# A minibinder against Cullin-5, one mutation at a time

Cullin-5 is a scaffold protein of cullin-RING ubiquitin ligases, and the segment used here is the target for a 68-residue minibinder.

Target sequence: MLDTWNESIFSNIKNRLQDSAMKLVHAERLGEAFDSQLVIGVRESYVNLCSNPEDKLQIYRDNFEKAYLDSTERFYRTQAPSYLQQNGVQNYMKYADAKLKEEEKRALRYLETRRECNSVEALMECCVNALVTSFKETILAECQGMIKRNETEKLHLMFSLMDKVPSGIEPMLKDLEEHIISAGLADMVAAAETITTDSEKYVEQLLTLFNRFSKLVKEAFQDDPRFLTARDKVYILVY

Starting binder: MTREEAQFFLDVLVDRGYMTAEQAEDILFNGDYTEAELQLLFTFARVVLYINGLPEESRELYERVKNR

Computed backbone of the complex, before any changes:
Amino acid sequence: MLDTWNESIFSNIKNRLQDSAMKLVHAERLGEAFDSQLVIGVRESYVNLCSNPEDKLQIYRDNFEKAYLDSTERFYRTQAPSYLQQNGVQNYMKYADAKLKEEEKRALRYLETRRECNSVEALMECCVNALVTSFKETILAECQGMIKRNETEKLHLMFSLMDKVPSGIEPMLKDLEEHIISAGLADMVAAAETITTDSEKYVEQLLTLFNRFSKLVKEAFQDDPRFLTARDKVYILVY
Amino acid sequence: MTREEAQFFLDVLVDRGYMTAEQAEDILFNGDYTEAELQLLFTFARVVLYINGLPEESRELYERVKNR
């Protein structure tokens, strides 16, 4: 009777409130401004609904957080492919980096962070999957050429994105190793008359190559131990 | 929250078609709603007002209640 229709009205309004909050966040992603306290108020409403003393965040996680993650994923799965196709890999990497930073700031504003809640981490994993992991092969296909052209700023950006993905940097390590081998062999062939008869010239060539690759690892990869190891492994084994 | 403030938010929901006037009266005077449930309803009213705007004659009352 009264209890039955009261439950129906409340459930309908609860769902509409969640949908309205997601629409406001969507509009914010498109550049519209609004009072952030509106969306924060919706999160608080969902957090406060739970009376379960064993899990005070259950209603929030199952409703507000889930909707927030789902709407964020849908937004980027819709927008990102077109952006990549229209703007190319270099501009896409800048876009993805900027959007990851923007989404982290937004998530800290709107998602629950108290009570050891992991909502921001879950949101960021969702964003990395939609923005980086989904385009891993397309982005990484540019790595070899960037190494050859010594495009260290582009490589640094690619590294920062791929390091967020499980095993994401592995193809970059392989491309570096292959470049060191190929460039070293080319140099040795070019100097063959000299280095086969003059051991000092051979050593000088090896030091020049090592210094070149050390500069690349420093500028592009911030001397990350995994890239230093890849450089050293190939240098020792080949040379 | 005052009864006047609660009435204002429920009136917003009635005006926008989310409930009837009879349902709003029942919520205000006769329901076994928790404070958290009532605050969710009022939060929705604030969002509805933001999205749809107000008549100017209601703006002063809205300004008094929007932070409660």

The site is mostly helical. One stretch of the target runs from Trp5 through Phe10, Ile13, Arg16 and Leu17 to Leu24. A loop contributes Phe34, and a further helical stretch supplies Leu38, Gly41, Val42, Ser45, Asn48 and Leu49. The binder lays its third helix across this surface, with its second helix and nearby loops meeting the target near Asn6, Ile9 and Arg16.

All structures and binding outcomes here are computer predictions, with nothing measured at the bench. Each round makes one mutation in the baseline, meaning the best design so far.

## Round 1: Position 43

With tyrosine in place of the binder's Thr43, binding would probably be severely compromised. The threonine, on the third helix, sits against the target's Leu17 and Val42 and hydrogen-bonds to Ser45. The tyrosine variant cannot be placed on the target with any confidence, so its contacts are unknown. Most likely the ring is too large for a space that suits a small side chain. Threonine stays.

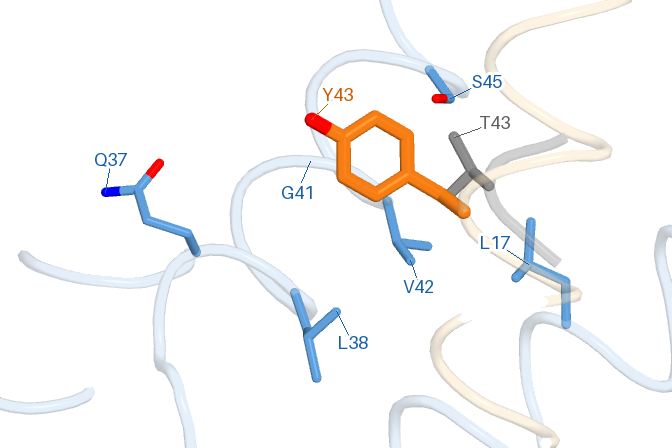
Tyrosine (orange) in place of the binder's Thr43 (gray), with target residues in blue, including Leu17, Gly41, Val42 and Ser45. In every panel, a dashed line is a polar contact in that particular model; the discussion ignores those that don't recur across predictions.

## Round 2: Position 48

For phenylalanine in place of the binder's Val48, the predicted result is a loss in binding relative to the baseline. Neither side chain at this third-helix position keeps up any contact with the target. The binder's Ile51 actually settles against the target's Ser20 and Leu24, so the contacts do not explain the loss. The larger ring may disturb the binder's own packing, and valine is retained.

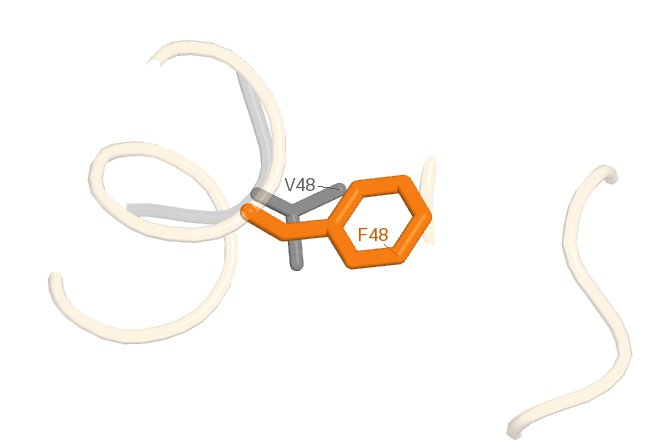
Phenylalanine in place of the binder's Val48, with no target residue near enough to draw.

## Round 3: Position 40

If phenylalanine is put in place of the binder's Leu40, binding is likely to be comparable. Leucine lies in the middle of the interface, among the target's Phe10, Lys14, Leu17, Ser45 and Leu49. Phenylalanine keeps most of these neighbours, gives up Phe10 and reaches Ile13 and Tyr46, while the binder's Thr43 loses Leu17. This looks like an even trade in a pocket that accepts either hydrophobic shape, and the baseline keeps leucine.

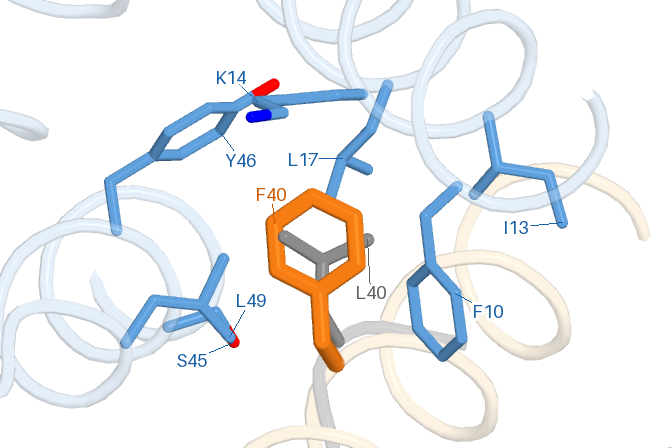
Phenylalanine in place of the binder's Leu40, among the target's Phe10, Ile13, Lys14, Leu17, Ser45, Tyr46 and Leu49.

## Round 4: Position 51

What glutamate in place of the binder's Ile51 does, basically, is leave predicted binding about where it was. Isoleucine only grazes the target's Ser20, whereas glutamate hydrogen-bonds to it. Elsewhere, the binder's Thr43 picks up the target's Gly41, and its Ala36 loses Leu49. A hydrogen bond at the rim competes with water, which may be why it brings no net benefit. The mutation is not adopted.

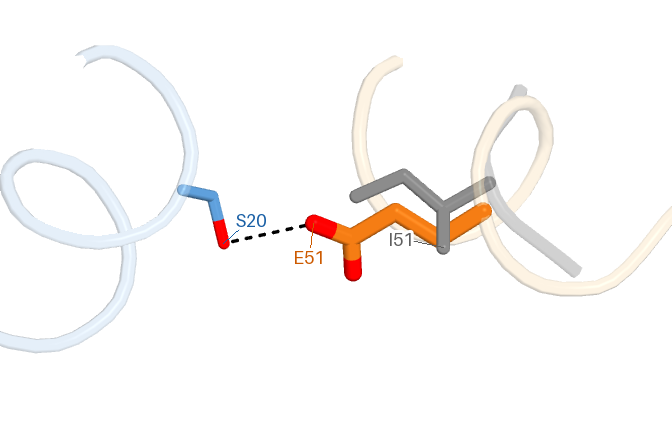
Glutamate in place of the binder's Ile51, beside the target's Ser20.

## Round 5: Position 57

Here the binder carries aspartate in place of Glu57, and it roughly matches the baseline in predicted binding. The position is on the fourth helix, and neither residue engages the target consistently. Shortening a side chain away from the interface while keeping its charge would be expected to matter little. Glutamate remains.

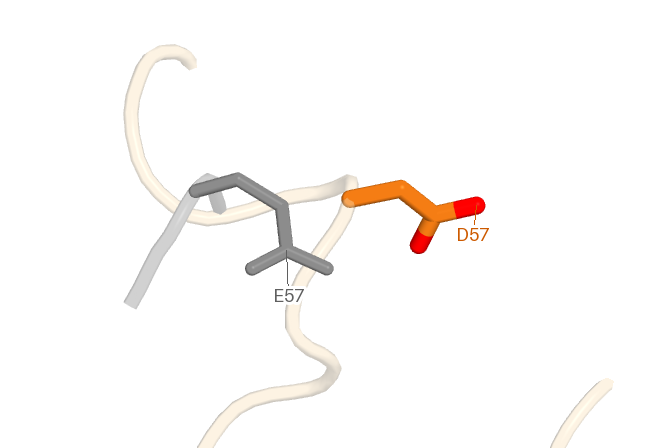
Aspartate in place of the binder's Glu57, with the old binder laid onto the new pose and no target residue close enough to draw.

## Round 6: Position 46

With leucine in place of the binder's Arg46, binding would probably be improved. Both side chains merely brush the target's Leu38, so the visible change lies further along the third helix, where Val47 now meets Leu38 and Ile51 meets the target's Leu24. Removing a long, charged side chain beside this hydrophobic patch may let the helix seat more closely. This design becomes the baseline.

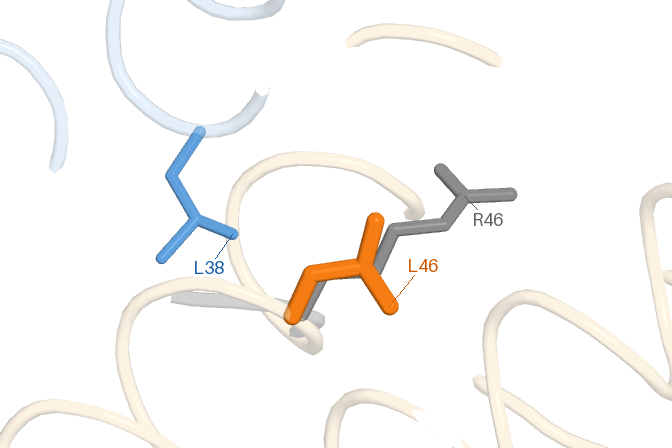
Leucine in place of the binder's Arg46, near the target's Leu38.

## Round 7: Position 32

For leucine in place of the binder's Asp32, the computed result is a gain in binding over the baseline. The aspartate, in the loop before the third helix, has no lasting contact with the target, but leucine rests against its Trp5. The binder's Asp26 also comes against Trp5, and its Tyr18 reaches the target's Ile13. An indole ring is a natural partner for a nonpolar side chain, so leucine plausibly anchors this end of the interface. Leu32 joins Leu46 in the baseline.

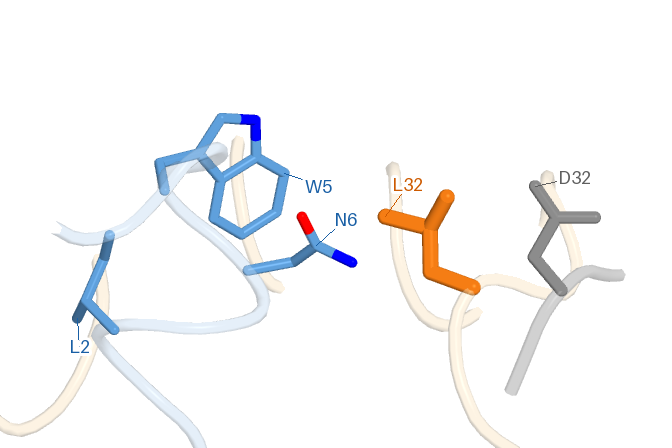
Leucine in place of the binder's Asp32, with the target's Leu2, Trp5 and Asn6.

## Round 8: Position 18

If methionine is put in place of the binder's Tyr18, binding is likely to be much poorer. From its loop, tyrosine lies against the target's Ile13 and Arg16, and methionine holds only Arg16. The binder's Asp26 and Leu32 also come away from Trp5. A flat, rigid ring can cover both the isoleucine and the arginine, and may steady the surrounding region in a way a flexible chain cannot. Tyrosine is kept.

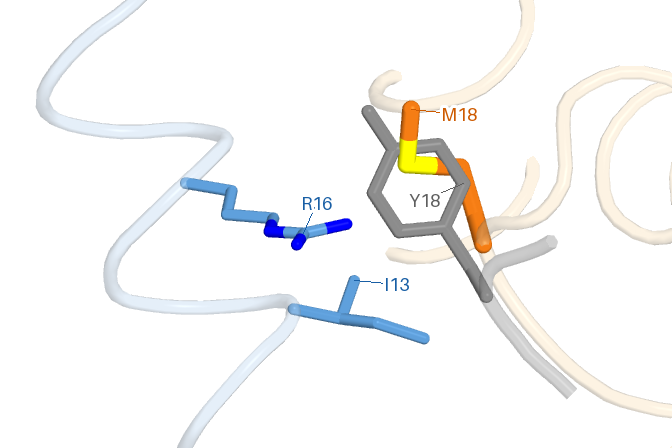
Methionine in place of the binder's Tyr18, with the target's Ile13 and Arg16.

## Round 9: Position 50

What leucine in place of the binder's Tyr50 does is sharply reduce predicted binding. Near the end of the third helix, tyrosine spans the target's Leu24, Phe34 and Leu38. With leucine, no reliable binding arrangement emerges, so there are no new contacts to compare. Hydrophobic character alone seems insufficient, and the patch probably needs the reach and broad face of the ring. The baseline is unchanged.

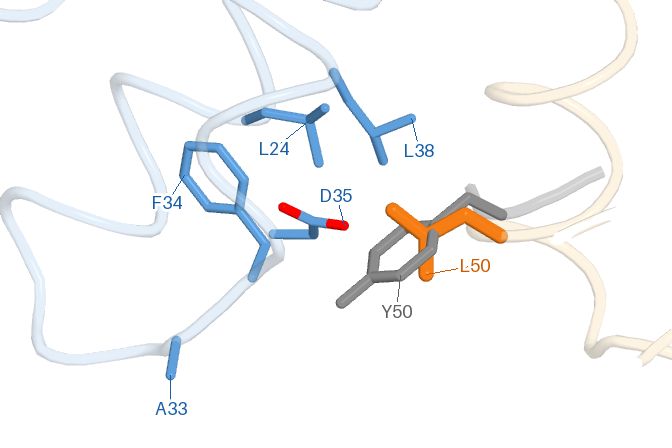
Leucine in place of the binder's Tyr50, with the target's Leu24, Phe34 and Leu38 among the residues drawn.

## Round 10: Position 36

This binder carries leucine in place of Ala36, and it falls far short of the baseline in predicted binding. Alanine, early in the third helix, tucks against the target's Asn48 and Leu49. Leucine keeps Asn48 but loses Leu49, despite being larger. That suggests the two helices pass so closely here that extra bulk cannot be buried. Alanine stays.

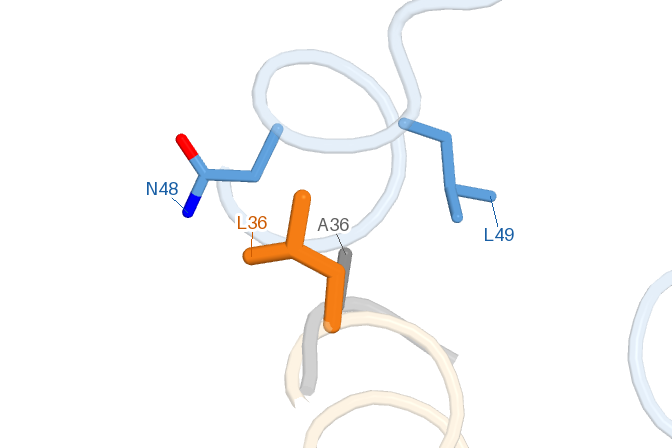
Leucine in place of the binder's Ala36, next to the target's Asn48 and Leu49.

## Round 11: Position 36

With isoleucine in place of the binder's Ala36, binding would probably be badly compromised. Again the target's Asn48 is retained and Leu49 is lost. The disturbance also spreads, as the binder's Tyr18 leaves Ile13, Leu32 leaves Trp5 and Leu40 leaves Lys14. With two differently branched side chains faring so poorly, size is the likeliest common cause, and alanine is carried forward.

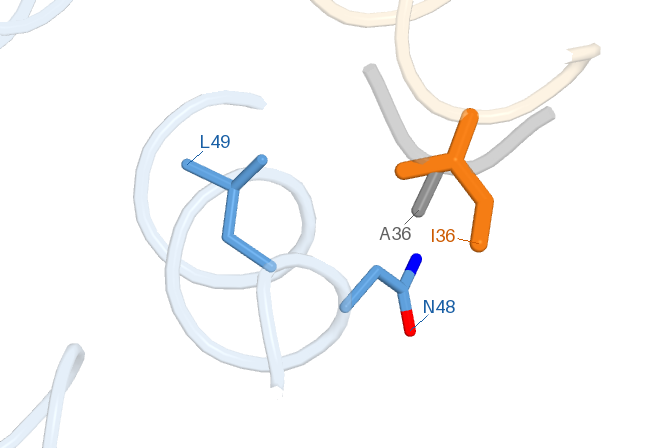
Isoleucine in place of the binder's Ala36, next to the target's Asn48 and Leu49.

## Round 12: Position 18

For glutamate in place of the binder's Tyr18, the predicted result is a loss in binding relative to the baseline. Glutamate forms a salt bridge with the target's Arg16 but abandons Ile13. The binder's Asp26 gains a hydrogen bond to Asn6, while it and Leu32 lose Trp5, and Ile51 loses Ser20. The charge pairing may explain why the setback is smaller than with methionine, but neither replacement appears to make up for the ring. Tyr18 remains.

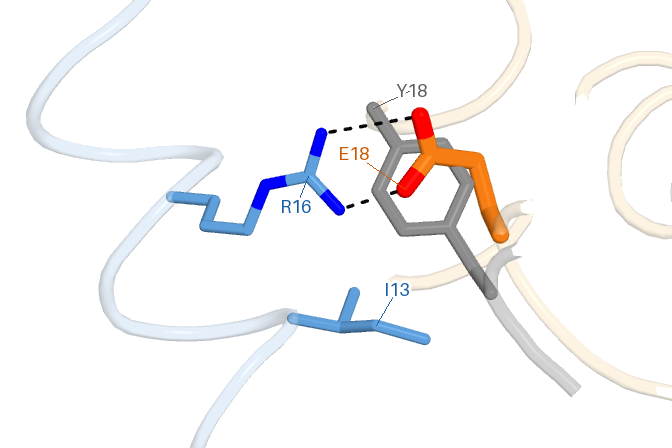
Glutamate in place of the binder's Tyr18, with the target's Ile13 and Arg16.

## Round 13: Position 46

If methionine is put in place of the binder's Leu46, binding is likely to be far poorer. Like leucine, methionine only skims the target's Leu38, yet the binder's Tyr18 loses Ile13 and its Leu32 loses Trp5. The local contacts do not account for so large an effect. Since methionine is also nonpolar, leucine's advantage probably involves its shape as well as its lack of charge. Leucine is retained.

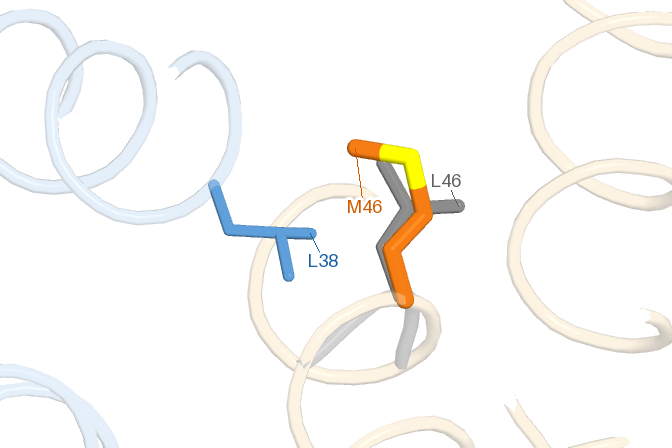
Methionine in place of the binder's Leu46, near the target's Leu38.

## Round 14: Position 46

What asparagine in place of the binder's Leu46 does is greatly reduce predicted binding. Even the faint contact with the target's Leu38 goes, Tyr18 again leaves Ile13, and both Asp26 and Leu32 part from Trp5. Arginine, methionine and asparagine all trail leucine, although none of the four makes much contact here. Leucine may help set the binder's shape or its angle on the target, and it stays in the baseline.

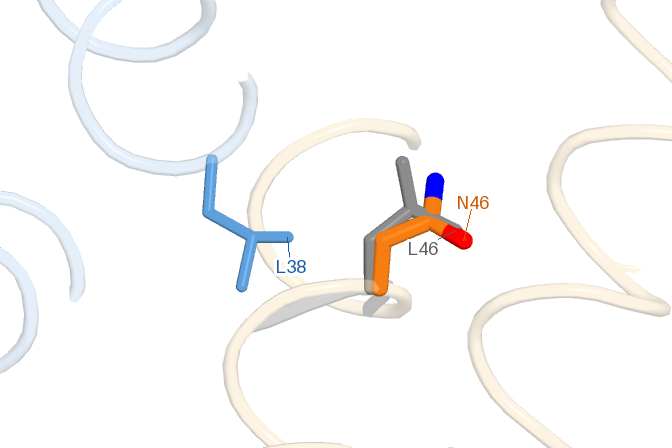
Asparagine in place of the binder's Leu46, with the target's Leu38.

## Round 15: Position 43

Here the binder carries glutamate in place of Thr43, and it underperforms the baseline in predicted binding. Threonine touches the target's Leu17, Gly41 and Val42 and hydrogen-bonds to Ser45, whereas glutamate keeps only Gly41. The binder's Tyr18 also loses Ile13, and Ala36 loses Asn48. Taken with the tyrosine result, this suggests a tight space suited to a compact side chain offering both a methyl and a hydroxyl. Threonine is kept.

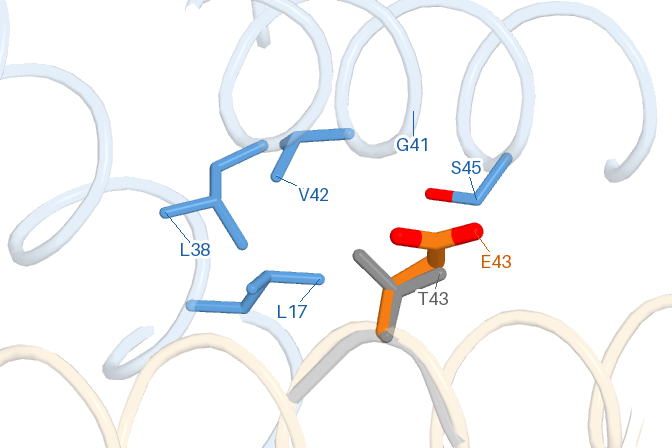
Glutamate in place of the binder's Thr43, among the target's Leu17, Leu38, Gly41, Val42 and Ser45.

## The final design and what Cullin-5 asks of a binder

The best design is the one from round 7, with leucine in place of both Arg46 and Asp32. It is predicted to bind far better than the starting binder, and its interface is modelled with confidence.

Final binder: MTREEAQFFLDVLVDRGYMTAEQAEDILFNGLYTEAELQLLFTFALVVLYINGLPEESRELYERVKNR

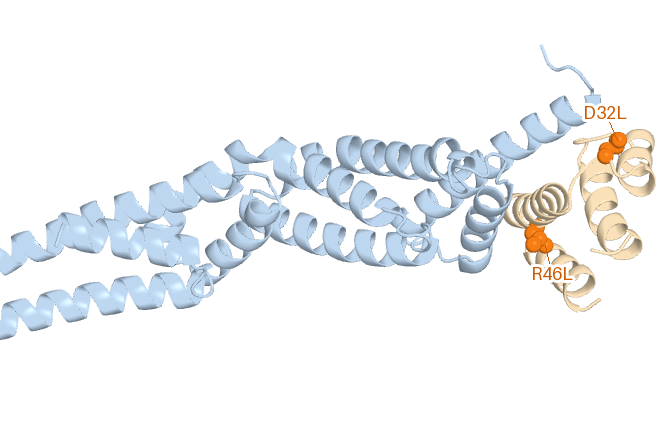
The whole final complex, with the target in pale blue, the binder in pale orange and the side chains of Leu32 and Leu46 as orange spheres.

The predictions favor a largely hydrophobic helix laid across the target's Phe10, Ile13 and Leu17. The binder's Leu40, Leu41, Phe44 and Val47 form that face, although only position 40 was varied, and it accepts leucine or phenylalanine. Small residues do best where the fit seems close: alanine at 36 against the target's Asn48 and Leu49, and threonine at 43, hydrogen-bonded to Ser45.

Around that core, the predictions favor tyrosine at binder position 18 over the target's Ile13 and Arg16, and tyrosine at 50 over Leu24, Phe34 and Leu38. They also favor leucine at 32 to cover the target's Trp5, and specifically leucine at 46, for reasons the contacts leave unclear.

They argue against added bulk at binder positions 36, 43 and 48, and against giving up either of those tyrosine rings. Positions 51 and 57 tolerate the mutations tried. New polar contacts at the rim, whether to the target's Ser20 or Arg16, bring no predicted gain, so well-fitted nonpolar contact looks like the more promising way to engage this site.